How can one binder cover a surface where greasy side chains lie beside positive charges and exposed backbone groups? Burying the former is usually favorable, while burying the latter strips away water that something must replace. That is the problem posed by this site on an Actinomycetes pyridoxamine 5'-phosphate oxidase N-terminal domain-containing protein.

The target sequence is: MPSQEDLTNPNYLLVTTRKRDGSTVPTPVWVVREGADLVIWTVRDSGKVKRIRNDPRVTVAPCDARGNPTGPASPATARLLDDAESDRGRKRIQRKYGAMGWLVVQGSRLRRGTTGTICVAITPDAPEEHS

The starting binder is a 119-residue nanobody: QLQLVETGGGLVKPGGSLRLSCVVSGFTYIPLGMAWVRQAPGKELEWVSSINGDGTKTYYEDSVKGRFTISTDNAKNTLYLQMSSLKPEDTAVYYCARLYFDEDPRIYWGQGTQVTVSS

Predicted starting complex, target first:
Amino acid sequence: MPSQEDLTNPNYLLVTTRKRDGSTVPTPVWVVREGADLVIWTVRDSGKVKRIRNDPRVTVAPCDARGNPTGPASPATARLLDDAESDRGRKRIQRKYGAMGWLVVQGSRLRRGTTGTICVAITPDAPEEHS
Amino acid sequence: QLQLVETGGGLVKPGGSLRLSCVVSGFTYIPLGMAWVRQAPGKELEWVSSINGDGTKTYYEDSVKGRFTISTDNAKNTLYLQMSSLKPEDTAVYYCARLYFDEDPRIYWGQGTQVTVSS
Repeated sequence: MPSQEDLTNPNYLLVTTRKRDGSTVPTPVWVVREGADLVIWTVRDSGKVKRIRNDPRVTVAPCDARGNPTGPASPATARLLDDAESDRGRKRIQRKYGAMGWLVVQGSRLRRGTTGTICVAITPDAPEEHS
Repeated sequence: QLQLVETGGGLVKPGGSLRLSCVVSGFTYIPLGMAWVRQAPGKELEWVSSINGDGTKTYYEDSVKGRFTISTDNAKNTLYLQMSSLKPEDTAVYYCARLYFDEDPRIYWGQGTQVTVSS
């Protein structure tokens, strides 16, 4: 039985964002590589985007499609991408996932328009002290 | 808890026909799209056909065009793959997939149904 990880080499990343009260919200998301960054794709008006806008510090871990970590968590910094950057991110997803990716991208465009979704770049933190 | 169950597989001679069905239960709102994907023994998953959520656009991998037809009955939450002119190279486990994008993109898979095309 295929998992979502079997579809043309899918990767999931468990991205844990922070609420103002200090609690955390883990979310398993599709991820693609864009240069040195990890890039995810999500709804612009989602809670994860609001949390990142407030506090860009996240943790990331590799995970399965259900969100069970498959490796260690690492600190990272999230950056909300502008429209041009987000368009490149959606195109990368379309290339990685072939016809299925194309279908998801076109369906999202019809339902939400291109500005209803956003890509987020996630850069692992350098090994420095932060708290 | 979304469940997808494929049925309709079996053993068929070259040139024969089969109709695969995929019934969805759990939450049933209209997806962005649905697809059939297959895996032959020892091979990677291969996309076969896709249909958008409202059923108005269909897409096929080149080797199945003219032989396979994807369709959906949203009232019954069922995806179909009508296969005709079957060849030994169509032998595979066939999976249905249902694609959503609520907050993040998600793909849900069925357990698969075996199709064997042999003399």

Numbering runs sequentially along each chain and follows no antibody scheme. However plausible they look, all structures and binding outcomes here are computed rather than measured.

Initially, the binder's CDR3 loop reaches the target's strand residues W41 to V43, while CDR1, CDR2 and part of the framework lie against the helical stretch around target L103. Each mutant is made from the running best and compared with it.

## F101M

Does F101M enhance binding to the target? Yes, it is predicted to. In CDR3, phenylalanine rests against target W41, T42, S108 and T117. Methionine keeps W41 and T42, trades the others for V43 and V104, and retains a backbone hydrogen bond to target R112. Binder P31 also gains a backbone hydrogen bond to target R111. A flexible nonpolar chain may settle here more easily than a rigid ring. This mutant becomes the running best.

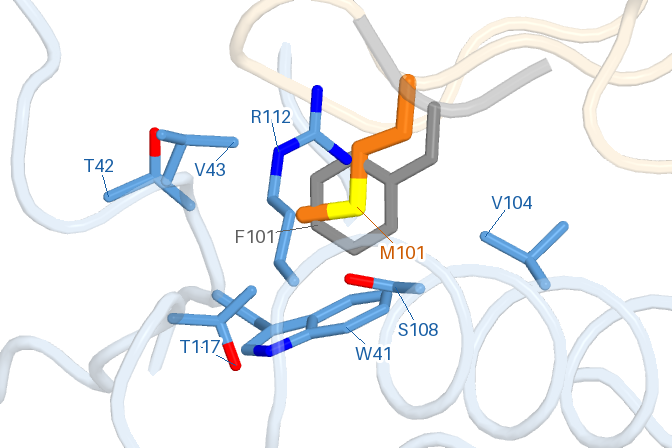
F101M is shown with the old side chain in gray, the new one in orange, and target residues including W41, V43 and V104 in blue. Each close-up shows one of several predicted models, with close polar atoms joined by dashes; the discussion ignores those that don't recur across predictions.

## P105I

If we introduce P105I, does binding go down? Yes, predicted binding drops sharply. This CDR3 proline touches target W30, W41 and V104, and the mutant cannot be placed reliably. Both residues are nonpolar, so the loop, in its present setting, may depend on proline's constrained shape.

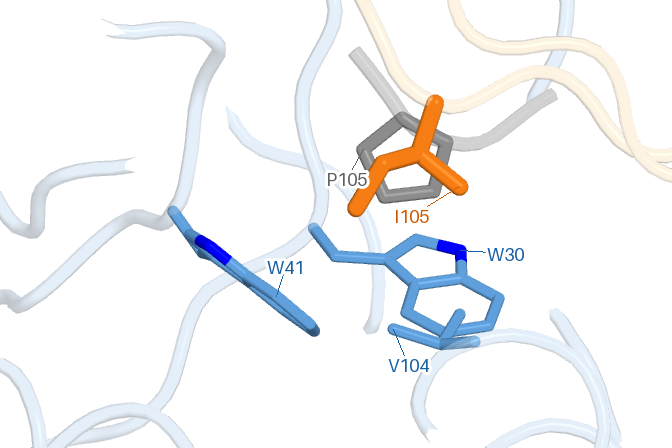
P105I is shown with target W30, W41 and V104.

## P31D

Is binding preserved with P31D? No, it is predicted to be reduced. The CDR1 proline hydrogen-bonds through its backbone to target R111. Aspartate might seem a natural partner for arginine, but no dependable bound arrangement emerges. Proline may help by holding the backbone in position.

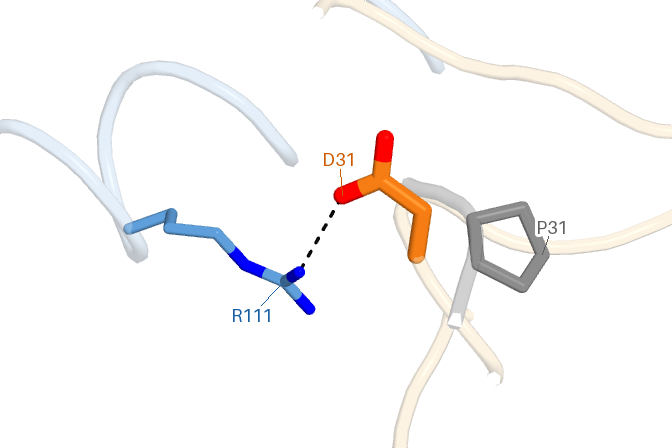
P31D is shown beside target R111.

## L32D

What does L32D do to binding? It severely impairs it in the model. The CDR1 leucine lies against target V104, G107, S108 and R111, whereas the mutant's placement is uncertain. Aspartate probably sacrifices nonpolar coverage and brings a charge that is costly to bury, even near arginine.

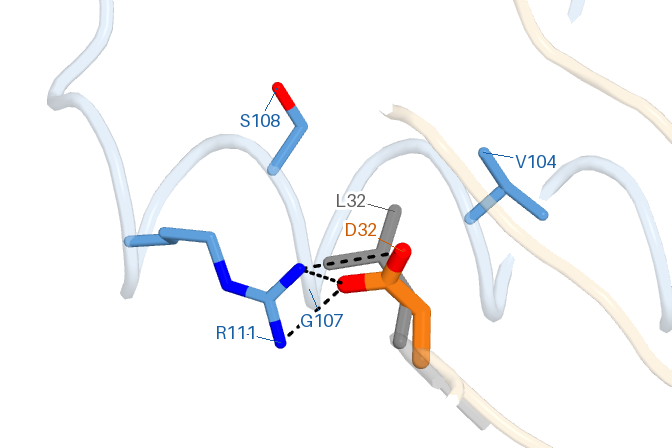
L32D is shown with target V104, G107, S108 and R111.

## G33V+S50V+E103L

Is binding worse or better with G33V+S50V+E103L? Much worse, by prediction, with no trustworthy pose. Binder G33 and S50 only graze target L103, but binder E103 hydrogen-bonds with target T42, V43 and G47 and forms a salt bridge with K48. Leucine may suit that polar spot poorly, although the three substitutions cannot be judged separately.

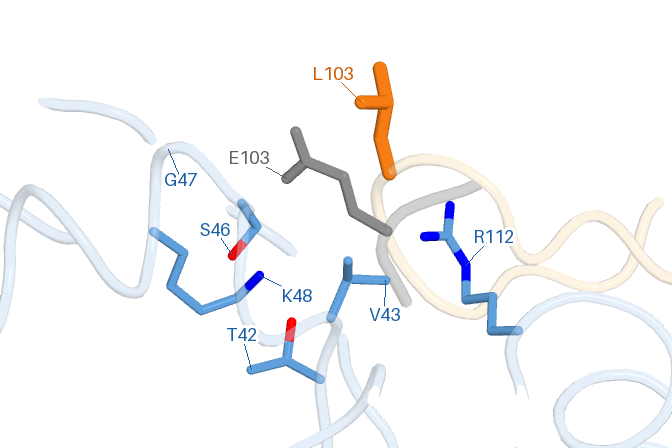
E103L is shown with target residues including T42, V43, G47 and K48.

## M101E

How does M101E affect the bound state? The computed complex is strongly destabilized, and its geometry is unresolved. Methionine's neighbors include target W41, V43 and V104. Glutamate has a similar reach, but its charge would probably be poorly compensated among these nonpolar groups.

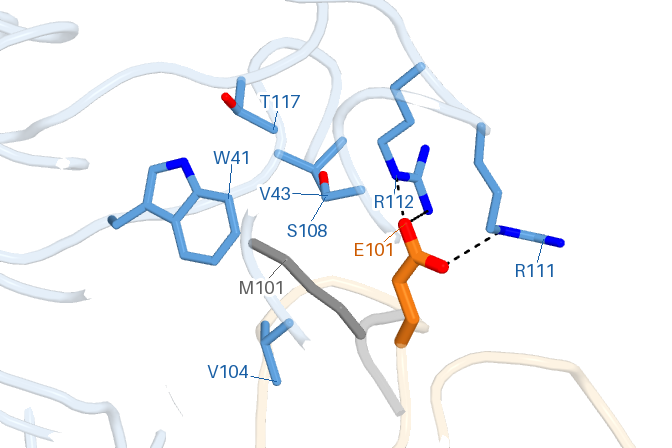
M101E is shown with target residues including W41, V43 and V104.

## G33K

Does G33K strengthen binding? No, it greatly reduces predicted binding. The CDR1 glycine makes only glancing contact with target L103, and the lysine mutant finds no convincing fit. A charged side chain may be hard to accommodate against this largely hydrophobic stretch of helix.

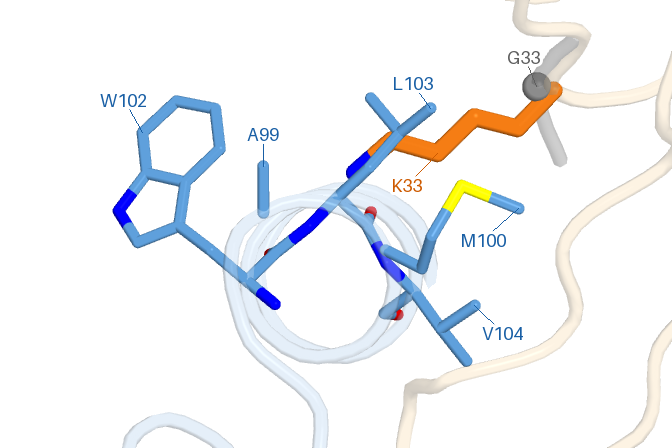
G33K is laid onto the earlier design's pose near target M100, W102 and L103.

## P105F

If we make P105F, does binding fall? Yes, it is expected to fall steeply. Proline nestles against target W30, W41 and V104, and no reliable complex appears with phenylalanine. Tryptophans can be good partners for an aromatic ring, but this one may be too bulky or may disturb the loop.

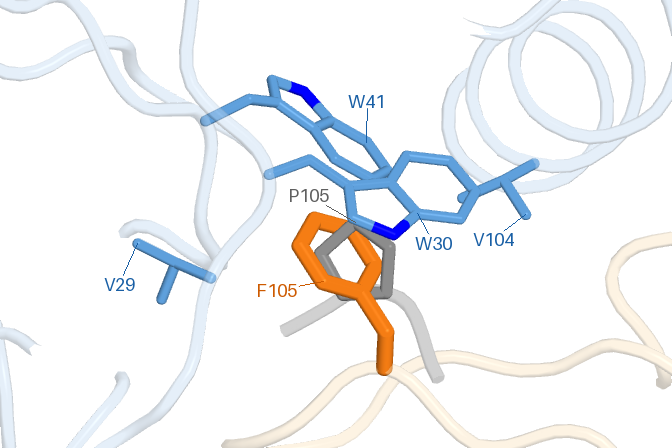
P105F is shown with target V29, W30, W41 and V104.

## R106Y

Does binding hold up with R106Y? No, modelled binding is reduced. The CDR3 arginine just brushes target A65, and the mutant has no well-defined placement. So slight a contact does not explain the loss.

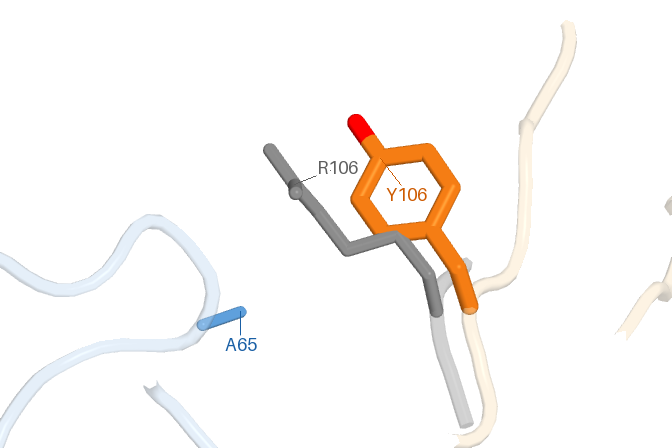
R106Y is shown beside target A65.

## E103D

What happens to binding with E103D? It is predicted to improve. Aspartate keeps the backbone hydrogen bonds to target T42 and V43 and the contact with S46, while losing the hydrogen bond to G47 and the salt bridge with K48. These contacts do not explain the gain, though a shorter side chain may give up less freedom on binding. The running best now carries F101M+E103D.

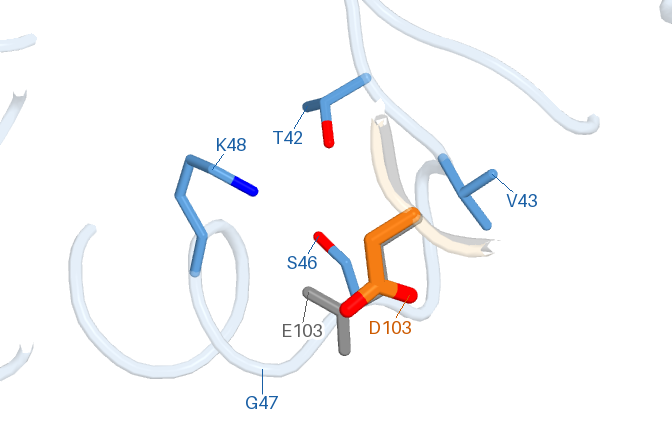
E103D is shown with target T42, V43, S46, G47 and K48.

## P105I alongside D103

Is binding better or worse with P105I on this new background? Far worse, according to the prediction. Proline here contacts target W30 and W41, and the isoleucine mutant again lacks a credible pose. Shortening binder residue 103 evidently does not make this substitution acceptable.

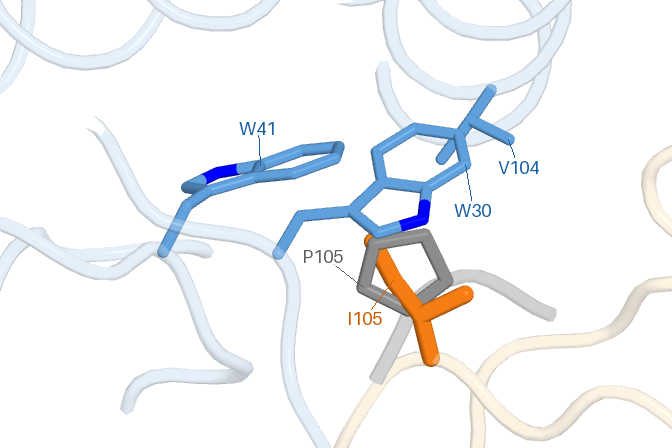
P105I is shown among target W30, W41 and V104.

## G33L+D102K+P105I

How would you expect G33L+D102K+P105I to affect the bound state? It is stabilized in the model, and the binder shifts position. Where glycine hardly reached target L103, binder L33 rests against L103 and Q106. Binder K102 loses aspartate's backbone hydrogen bond to target R112 and only skims V43. Binder I105 gives up proline's contact with target W30, keeps W41, and adds T42 and V104.

Elsewhere, binder L32 exchanges target V104 for L110, binder A35 meets target L103, and binder L45 meets target M100. Binder I30 and P31 lose their backbone hydrogen bonds to target R111.

The shift may let isoleucine fit where it could not alone, but no single substitution can take the credit. All three join the running best.

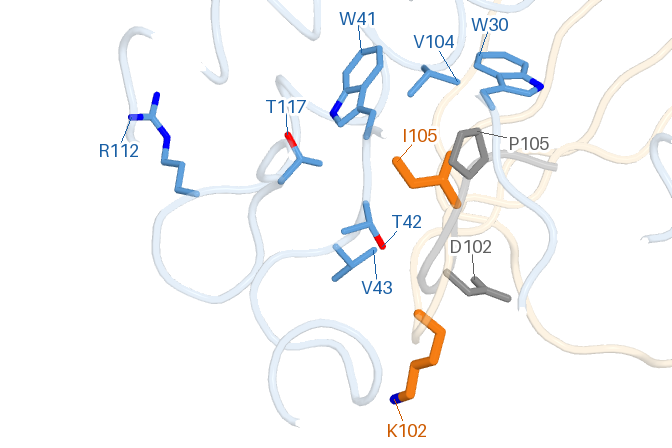
P105I+D102K is shown with target residues including W41, T42, V43, V104 and R112.

## L32F+L33H+A97V

Does L32F+L33H+A97V enhance binding? No, predicted binding is far weaker, and the pose is uncertain. Binder L32 covers target G107, L110 and R111, binder L33 covers target L103 and Q106, and binder A97 scarcely meets target L103. Rings may fit the helix less well than leucines, or valine may crowd it; this mutant cannot tell us which.

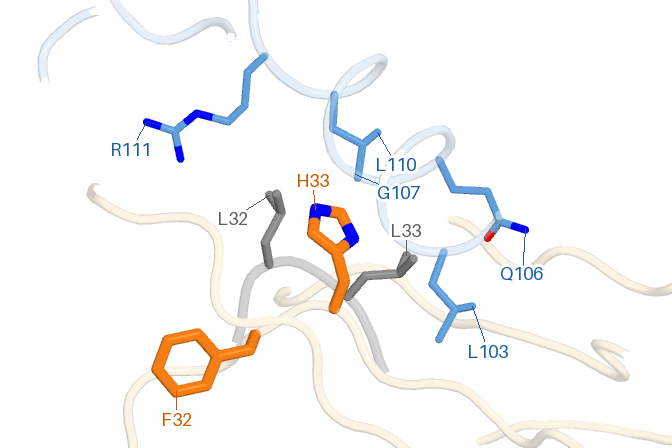
L33H+L32F is laid onto the earlier design's pose beside target L103, Q106, G107, L110 and R111.

## M101F

If we restore phenylalanine with M101F, does binding go down? Yes, computed binding drops heavily. Methionine now contacts target V104, G107, S108, R111 and T117, with a backbone hydrogen bond to R111. Phenylalanine keeps all of this except V104, which it exchanges for V43. That small difference hardly explains so large a loss, though it agrees with the earlier preference for methionine.

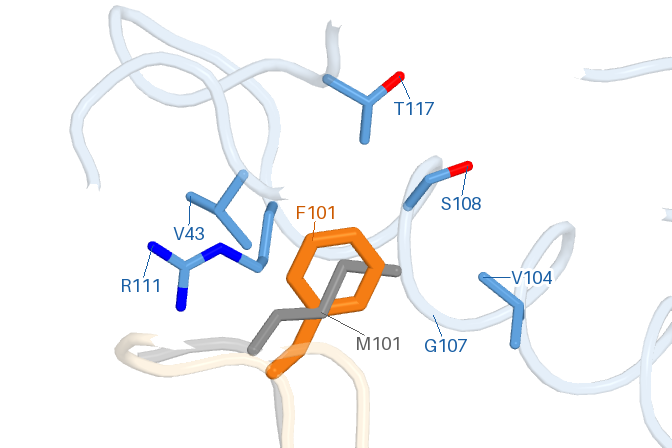
M101F is shown with target residues including V43, V104, R111 and T117.

## I105L

Is binding preserved with I105L? No, it is predicted to be greatly reduced. Isoleucine fits against target W41, T42 and V104, while the leucine mutant cannot be positioned with confidence. Since the two are isomers, the position of the branch probably matters, either for packing or for loop shape.

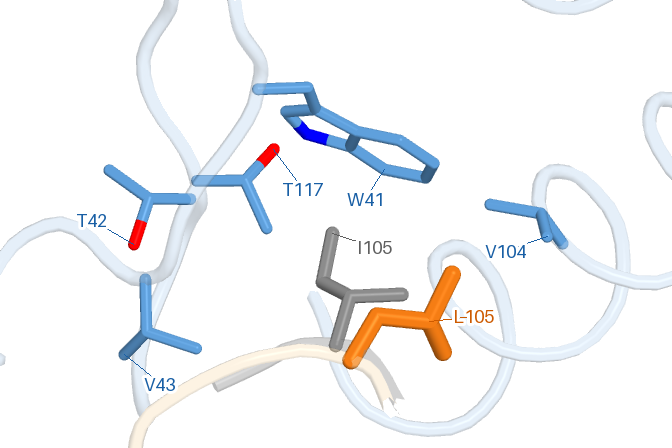
I105L is shown with target residues including W41, T42 and V104.

## M101G

What does M101G do to binding? It badly impairs modelled binding, leaving no clear bound geometry. Glycine removes the side chain that spans from the target helix at V104 and S108 to strand residue T117. This probably leaves a gap and loosens CDR3.

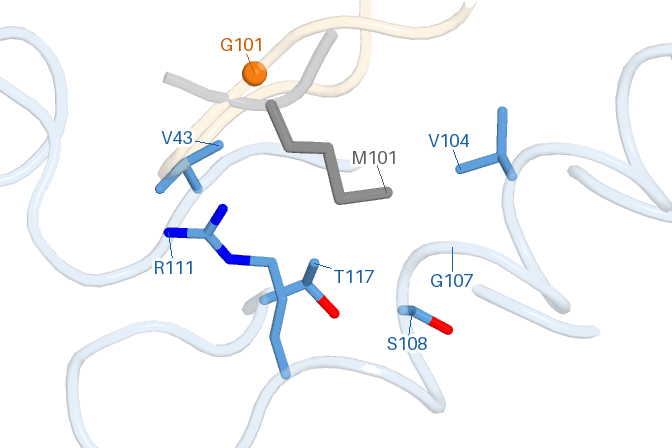
M101G is laid onto the earlier design's pose near target V104, S108, R111 and T117.

## D104Y

Is binding worse or better with D104Y? It is predicted to be much worse. The CDR3 aspartate forms a salt bridge with target K48, whereas tyrosine leans on target T27. Binder M101 also loses contact with target T117. The new packing apparently cannot repay these losses.

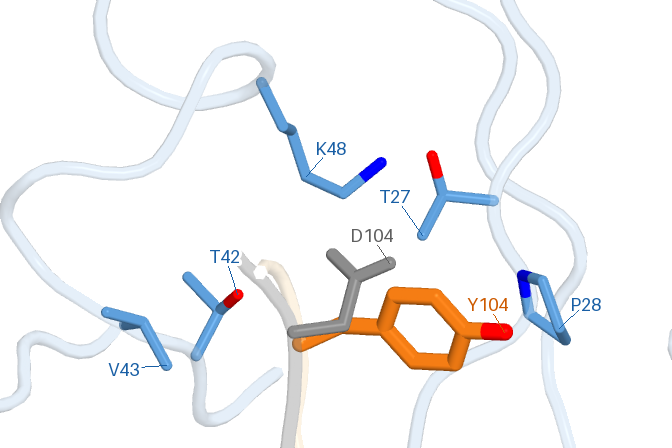
D104Y is shown with target residues including T27 and K48.

## I107V

How would you describe the effect of I107V on the bound state? The computed complex is destabilized. This CDR3 isoleucine touches target W30, M100 and V104, but valine, one carbon smaller, reaches only W30. Binder L99 gains a contact with target L103, seemingly too little to compensate.

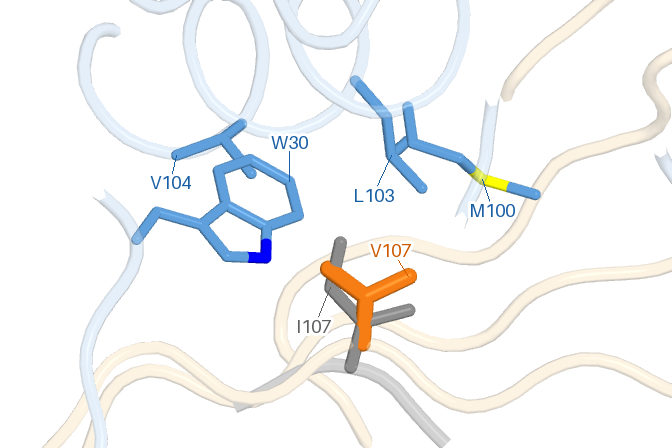
I107V is shown with target W30, M100, L103 and V104.

## What this target wants

The overall best carries G33L+F101M+D102K+E103D+P105I. It has a confidently modelled interface and is predicted to bind far better than the starting nanobody.

Its sequence is: QLQLVETGGGLVKPGGSLRLSCVVSGFTYIPLLMAWVRQAPGKELEWVSSINGDGTKTYYEDSVKGRFTISTDNAKNTLYLQMSSLKPEDTAVYYCARLYMKDDIRIYWGQGTQVTVSS

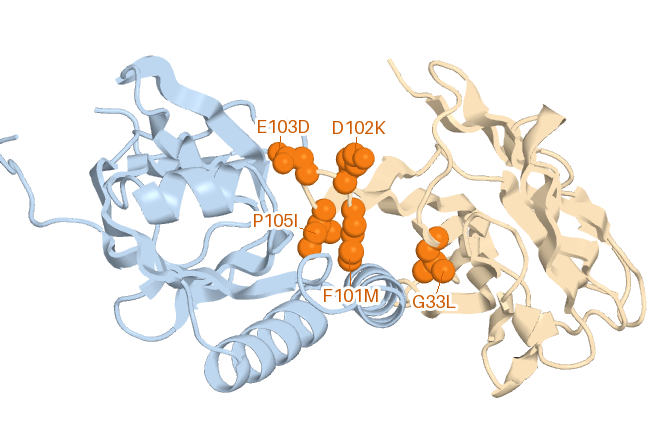
The whole final complex is shown with the target in pale blue, the binder in pale orange, and side chains that differ from the start as orange spheres.

The predictions favor a closely fitted nonpolar core in the binder's CDR3: flexible methionine at 101 between the target's helix and strand, isoleucine at 105 against target W41 and V104, and isoleucine at 107 reaching target W30, M100 and V104. Isoleucine at 105 is favored only in the company of G33L+D102K; without them, proline does much better. Binder leucines 32 and 33 cover the target helix, supported by framework L45, W47 and W109, which remain untested.

At the polar edge, the predictions favor short acidic side chains, with binder D103 beside target S46 and G47 and binder D104 paired with target K48. They argue against the charges tried at binder positions 31, 32, 33 and 101, aromatic rings at 101, 104, 105 and 106, leucine at 105, and trimming the side chains at 101 or 107.